The starting design was a helical minibinder of 78 residues that laid its first two helices across a largely loop-built surface of TsaE, a tRNA threonylcarbamoyladenosine biosynthesis protein from Lactobacillaceae.

Target sequence: MIVNSESVETTQKLAKTLAQLVTPGTTILLHGDLGAGKTTFTQGFARALGIKRPVKSPTFTLVREYQTPEFMLYHLDVYRLGEEGGADDLGLAEYFNPESVSLVEWSEFIQPDLPSDVLNVTLTRTDTHDQIDQRKIEVTATGSHSQQILNQLEQTYGIDD

Starting binder: NELEEEIERFEEAIYKFSVDLIRYKRRARNSKSKELKAELKEASDDLEDFIDDGDEIDFEAAIEYMEKKLKKLEKLIQ

The two are predicted to dock like this:
């Protein structure tokens, strides 16, 4: 699934739609360079789950935990762990469990801890001089749980592209 | 640059506190100690407050607080 987003609002609308479709056991891997819109996406996703706390970049914390009415949301940023190491004694795989939802930034640094059933959300800058918020957003799935969520997302959003 | 160095020290302390709390939570997951679990919850709530309110916080006091909390957790988990 590919979405060409023209604005912050469109990026957050996609994030909101996905947030309404996820169920316990969902793992979302966020991909994109610095400034690609991962934080913008995360803010829309968390707000749609009823989280009122400020959503800030987790670069200086490894994991942030947010209680929703139905499940725990874990937001992981493992960039610093990739720089310094030390992932193997933290038990990070425990965050990817059947009762919670996880958002993971920089997941390439913890590849052995990741589940096989994941959603991949890739944000690529396509901005121009006059349209600074323009992004290409690609959503792919591996595994049956994530593929079912992707199919529902495509039914809700894909006809608007 | 002095403010930038102070911010970096605070951010370093936050990261180390976050990582150490993950380790303590894992070590304590089978503990029956209500005191240890209450301290872990308080430490986690304090970490979230430091992240949300960082520009209103005395960085040196927060660093000292986090260090003392980790010492208390180590004492309780033994």

Nothing was measured: the structures were computed, and each effect was judged by scoring the modelled interface.

Binder helix 1 covered target Phe60, Thr61, Leu62 and Leu90, flanked by salt bridges to target Glu65, Arg80, Asp89 and Glu94. On helix 2, Ile51 lay against target Thr61 and Arg64, while binder Glu48 and Asp52 paired with target Arg53 and Arg64.

The first trial, V19W+L47F+D53N, scored far above the start. Binder Val19 had only grazed target Leu62 and Leu90, whereas tryptophan pressed against both and reached Leu81 and Gly86. Binder Phe47 firmed up a marginal contact with target Thr61, and binder position 53 stayed off the interface. Better filling of nonpolar space probably explained the gain, although no mutation was isolated. This design became the incumbent.

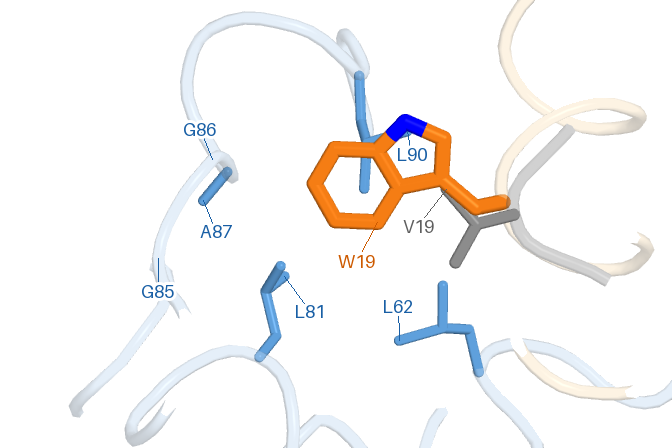
V19W beside target Leu62, Leu81, Gly86 and Leu90, with the old side chain gray, the new one orange and the target blue. These views use one predicted model apiece and draw its polar contacts as dashes; only those that persist from model to model count as bonds in the text.

F10A+Y15F+D20A brought a large predicted loss. No reliable placement of the binder emerged. Only Tyr15 had touched the target steadily, at Phe60, Leu62 and Arg80. Its hydroxyl may have mattered, or the alanines may have weakened the binder's own fold.

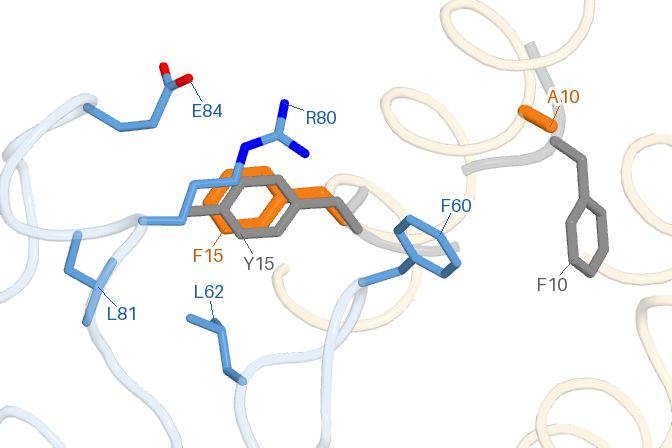
Y15F and F10A with target Phe60, Leu62 and Arg80.

I22L+E48F+I51A was far inferior by the score, and the complex could not be modelled with confidence. Binder Ile22 had occupied a hydrophobic patch including target Leu90, Leu92 and Tyr95. Reshaping it coincided with removing binder Glu48's charge and shortening Ile51, so the blame could not be divided.

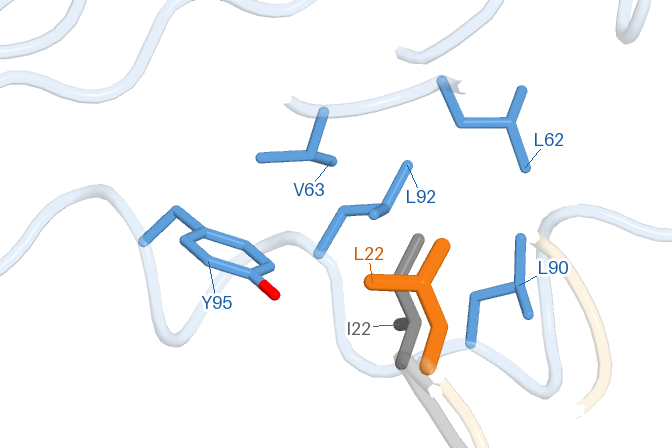
I22L among target Leu90, Leu92 and Tyr95.

S18Q alone was predicted to be advantageous. On helix 1, serine had hydrogen-bonded to the backbone of target Leu62; glutamine bonded to the backbones of both Leu62 and Val63 and rested against them. Its longer reach and amide group seemed to suit this accessible main chain. The mutation was kept.

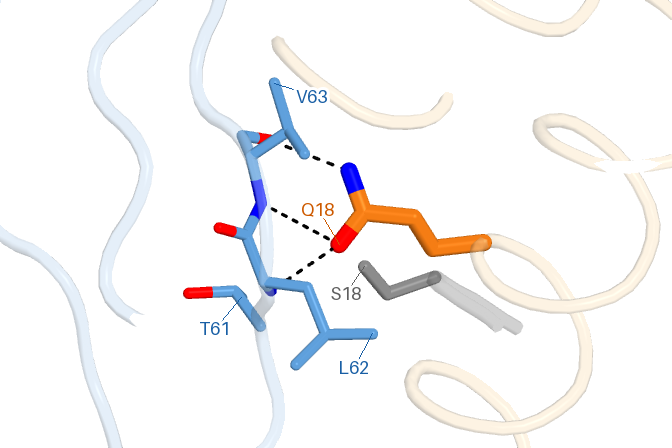
S18Q beside target Thr61, Leu62 and Val63.

R26V+I51A+G54A scored below the new incumbent. Binder Ile51 had engaged target Lys56, Pro58, Phe60, Thr61 and Arg64, but alanine retained only Arg64. Binder Val26 lost target Glu94, and binder Ala54 merely brushed target Phe60. The space vacated at position 51 was a plausible cause.

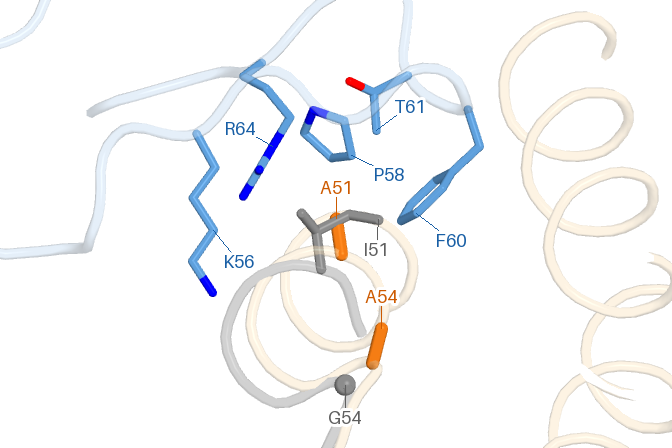
I51A and G54A with target Pro58, Phe60, Thr61 and Arg64.

I22L+R26V+E48F was predicted to be severely damaging. Binder Leu22 missed target Leu92, and binder Val26 only skimmed the loop around target Gly91. Binder Phe48 still met target Glu65 but gave up the hydrogen bond to its backbone and both arginine salt bridges, which a nonpolar ring cannot supply.

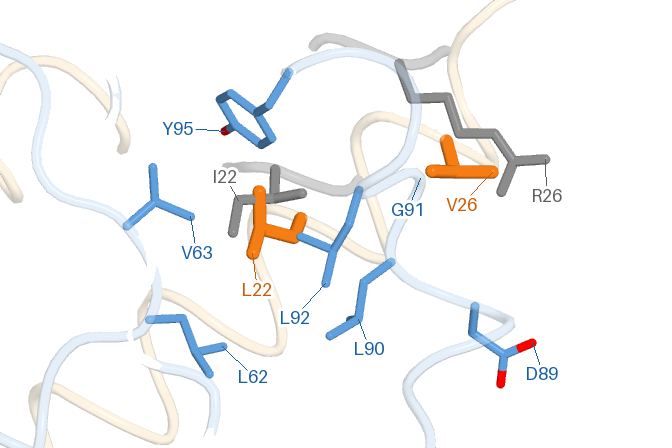
I22L and R26V with target Leu90, Gly91, Leu92 and Tyr95.

I14A+I22L+E48F also scored far below the incumbent. Binder Ala14 still reached target Phe60, and binder Leu22 traded target Leu92 for Leu62 and Val63. Binder Phe48 again lacked the salt bridges. Suspicion fell on the recurring pair, I22L+E48F, without separating its members.

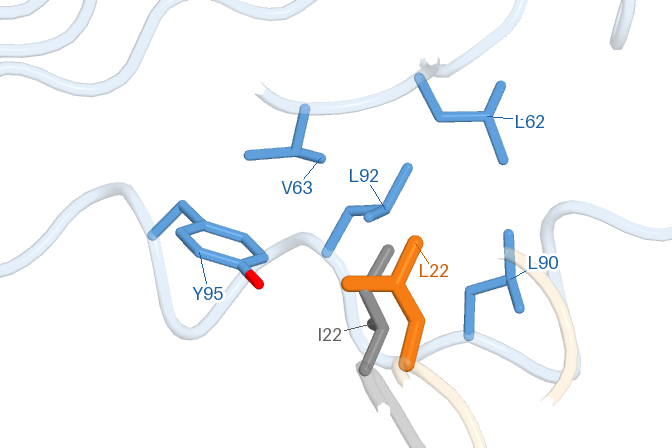
I22L with target Leu62, Val63, Leu90 and Leu92.

A large predicted loss followed E11W+R23Q+F47L. Binder position 11 shifted from target Phe60 to Thr61, while binder Leu47 lost the hold that phenylalanine had on Thr61. Binder Gln23 hydrogen-bonded to the backbone of target Asp89, apparently too little to offset the disturbed packing.

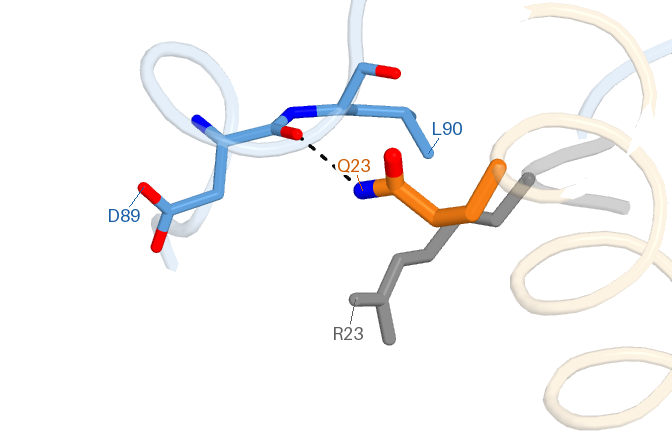
R23Q beside target Asp89 and Leu90.

S44K, a single mutation on helix 2, was far inferior by the score. Serine had scarcely reached target Glu65, and lysine formed a salt bridge with it. Meanwhile binder Ile22 lost target Leu92 and Tyr95, suggesting that the new ion pair came at the expense of more valuable hydrophobic contact.

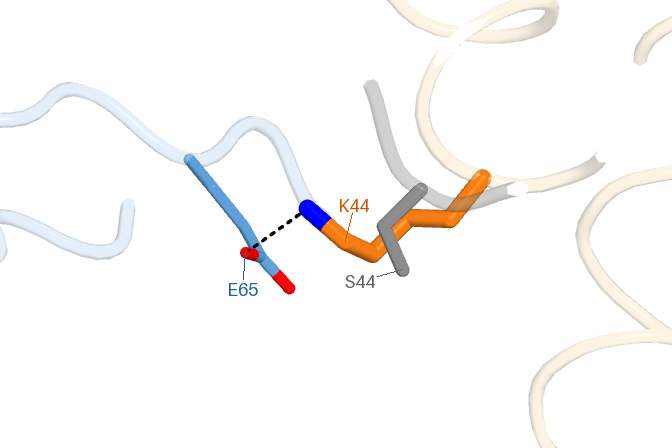
S44K beside target Glu65.

I14W+Y15K+R26W was predicted to be highly damaging and yielded no dependable binding arrangement. Binder Ile14 and Tyr15 had both leaned on target Phe60, and binder Arg26 on target Gly91 and Glu94. Crowding by the tryptophans or a charge in place of the aromatic ring could have been responsible.

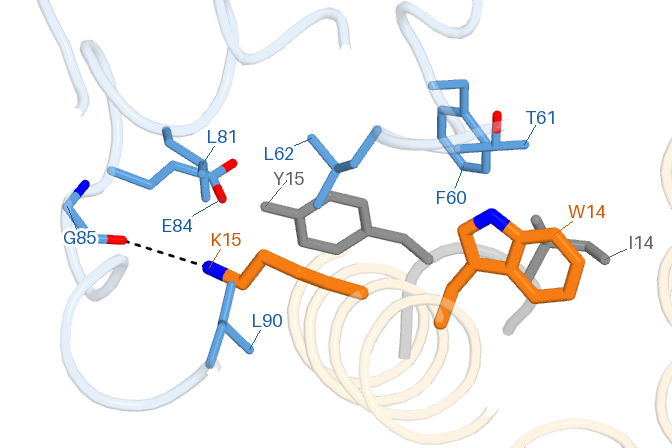
Y15K and I14W with target Phe60, Thr61 and Leu62.

Y15K+F47M+E48D scored far below the incumbent, again leaving the binder's position uncertain. It removed the rings that had met target Phe60 and Thr61 and shortened the acid facing target Arg53 and Arg64. There were no trustworthy new contacts to show which mattered.

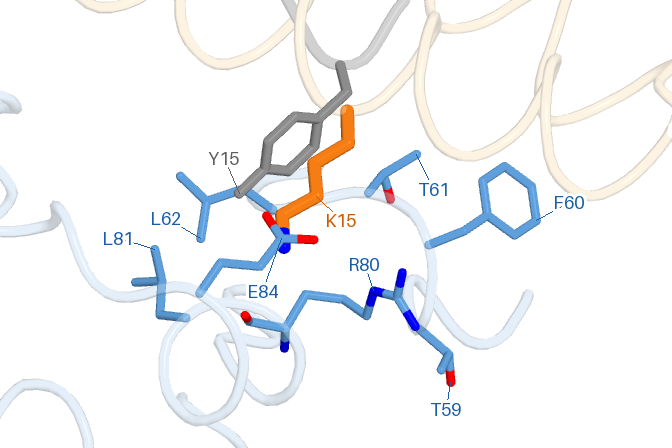
Y15K with target Phe60, Leu62 and Arg80.

W19I+F47H+E48D gave a predicted loss. Binder Ile19 kept target Leu90 but fell short of Leu81 and Gly86, and binder His47 only grazed target Thr61 and Val63. Binder Asp48 preserved both salt bridges but lost the bond to the backbone of target Glu65. New salt bridges from binder Arg23 and Arg26 did not rescue these smaller side chains.

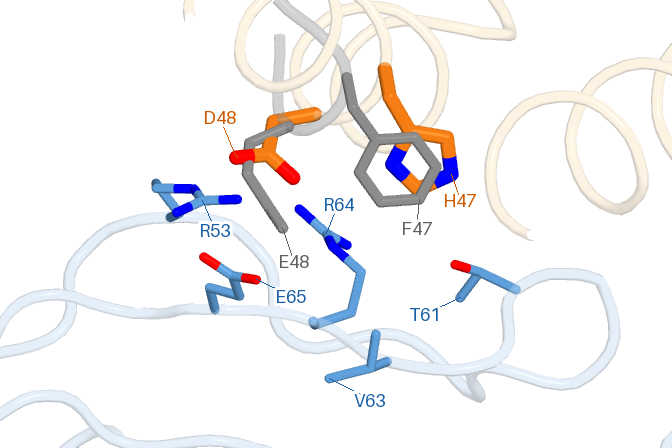
E48D and F47H with target Arg53, Thr61, Arg64 and Glu65.

I14A+R26V+F59K was superior by the score, and all three mutations were carried forward. Binder Ala14 kept target Phe60, which binder Phe10 now also reached, perhaps given room by the smaller neighbour. Binder Val26 retained arginine's contacts with target Gly91 and Glu94, while position 59, on helix 3, stayed clear of the target. The contacts explained the gain only partly, but I14A and R26V now looked less likely to have driven the earlier losses.

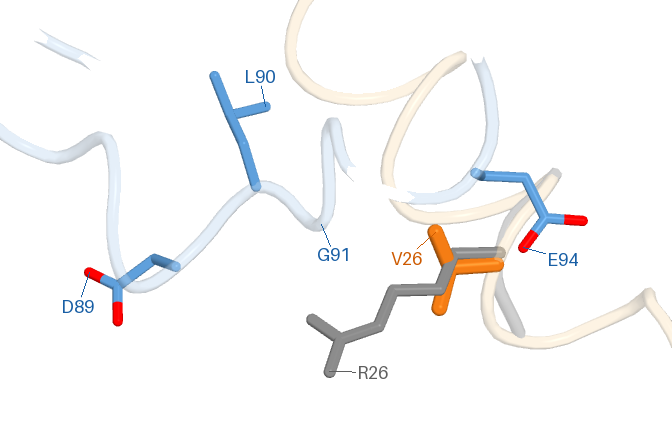
R26V beside target Gly91 and Glu94.

I51H by itself produced a large predicted loss. Histidine added a hydrogen bond to target Thr61 but lost target Phe60 and the backbone hydrogen bond to target Lys56. Binder Phe47 also slid from target Thr61 to Phe60. A flat, polar ring apparently fitted this niche less well than isoleucine.

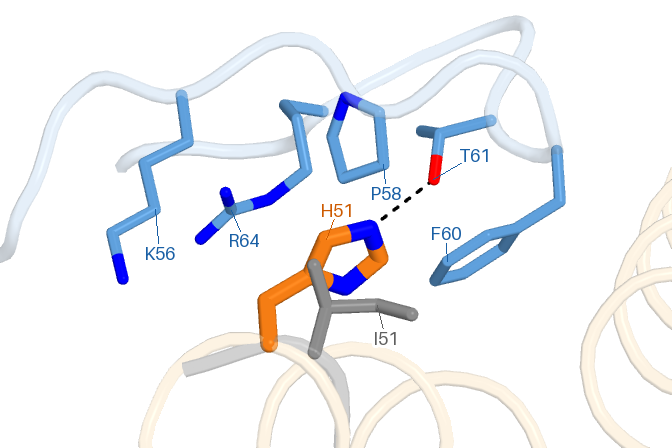
I51H among target Lys56, Pro58, Phe60 and Thr61.

I22Y+E48H+I51V was far inferior by the score, with no convincing complex to inspect. Tyrosine may have overfilled the patch at target Leu90, Leu92 and Tyr95, histidine offered no negative charge to the target's arginines, and valine shortened a well-packed side chain. Their shares remained unknown.

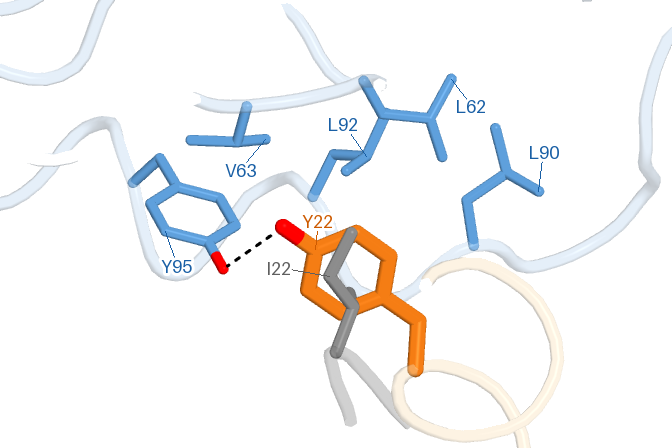
I22Y with target Leu90, Leu92 and Tyr95.

W19V+K25R+F47L was predicted to be strongly damaging. Binder Val19 no longer reached target Leu81 or Gly86, and binder Leu47 let go of target Thr61. Binder Arg25 kept the salt bridge to target Glu65 and added contact with Tyr95, so the loss of the two aromatic rings was the likelier cause.

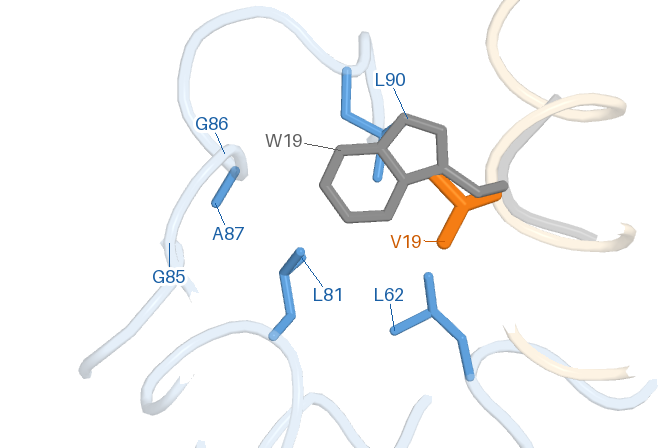
W19V with target Leu62, Leu81, Gly86 and Leu90.

The best design overall carried I14A+S18Q+V19W+R26V+L47F+D53N+F59K. It scored far above the start, with a confidently predicted interface.

Final binder: NELEEEIERFEEAAYKFQWDLIRYKVRARNSKSKELKAELKEASDDFEDFIDNGDEIDKEAAIEYMEKKLKKLEKLIQ

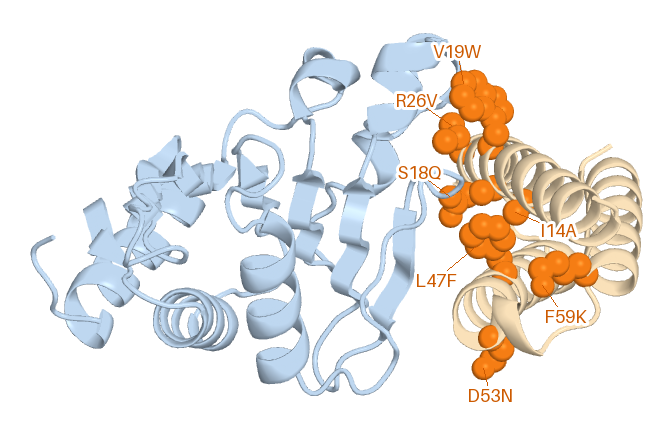
The final complex, with the target pale blue, the binder pale orange and side chains that differ from the start as orange spheres.

The predictions favored a binder with a closely fitted hydrophobic centre: Trp19 against target Leu81, Gly86 and Leu90; Ile22 against target Leu90, Leu92 and Tyr95; and Tyr15, Phe47 and Ile51 around the target loop from Pro58 to Leu62. They also favored binder Gln18 for bonding to the target backbone, and acids at binder positions 48 and 52 opposite target Arg53 and Arg64. Binder positions 14 and 26 could be small. Single mutations supported Gln18 and Ile51 directly; the other preferences rested on combinations or persistent contacts. The predictions disfavored designs that shrank the central aromatics, replaced Ile22 and Glu48, or gained a polar contact while losing packing, as binder Lys44 and His51 did.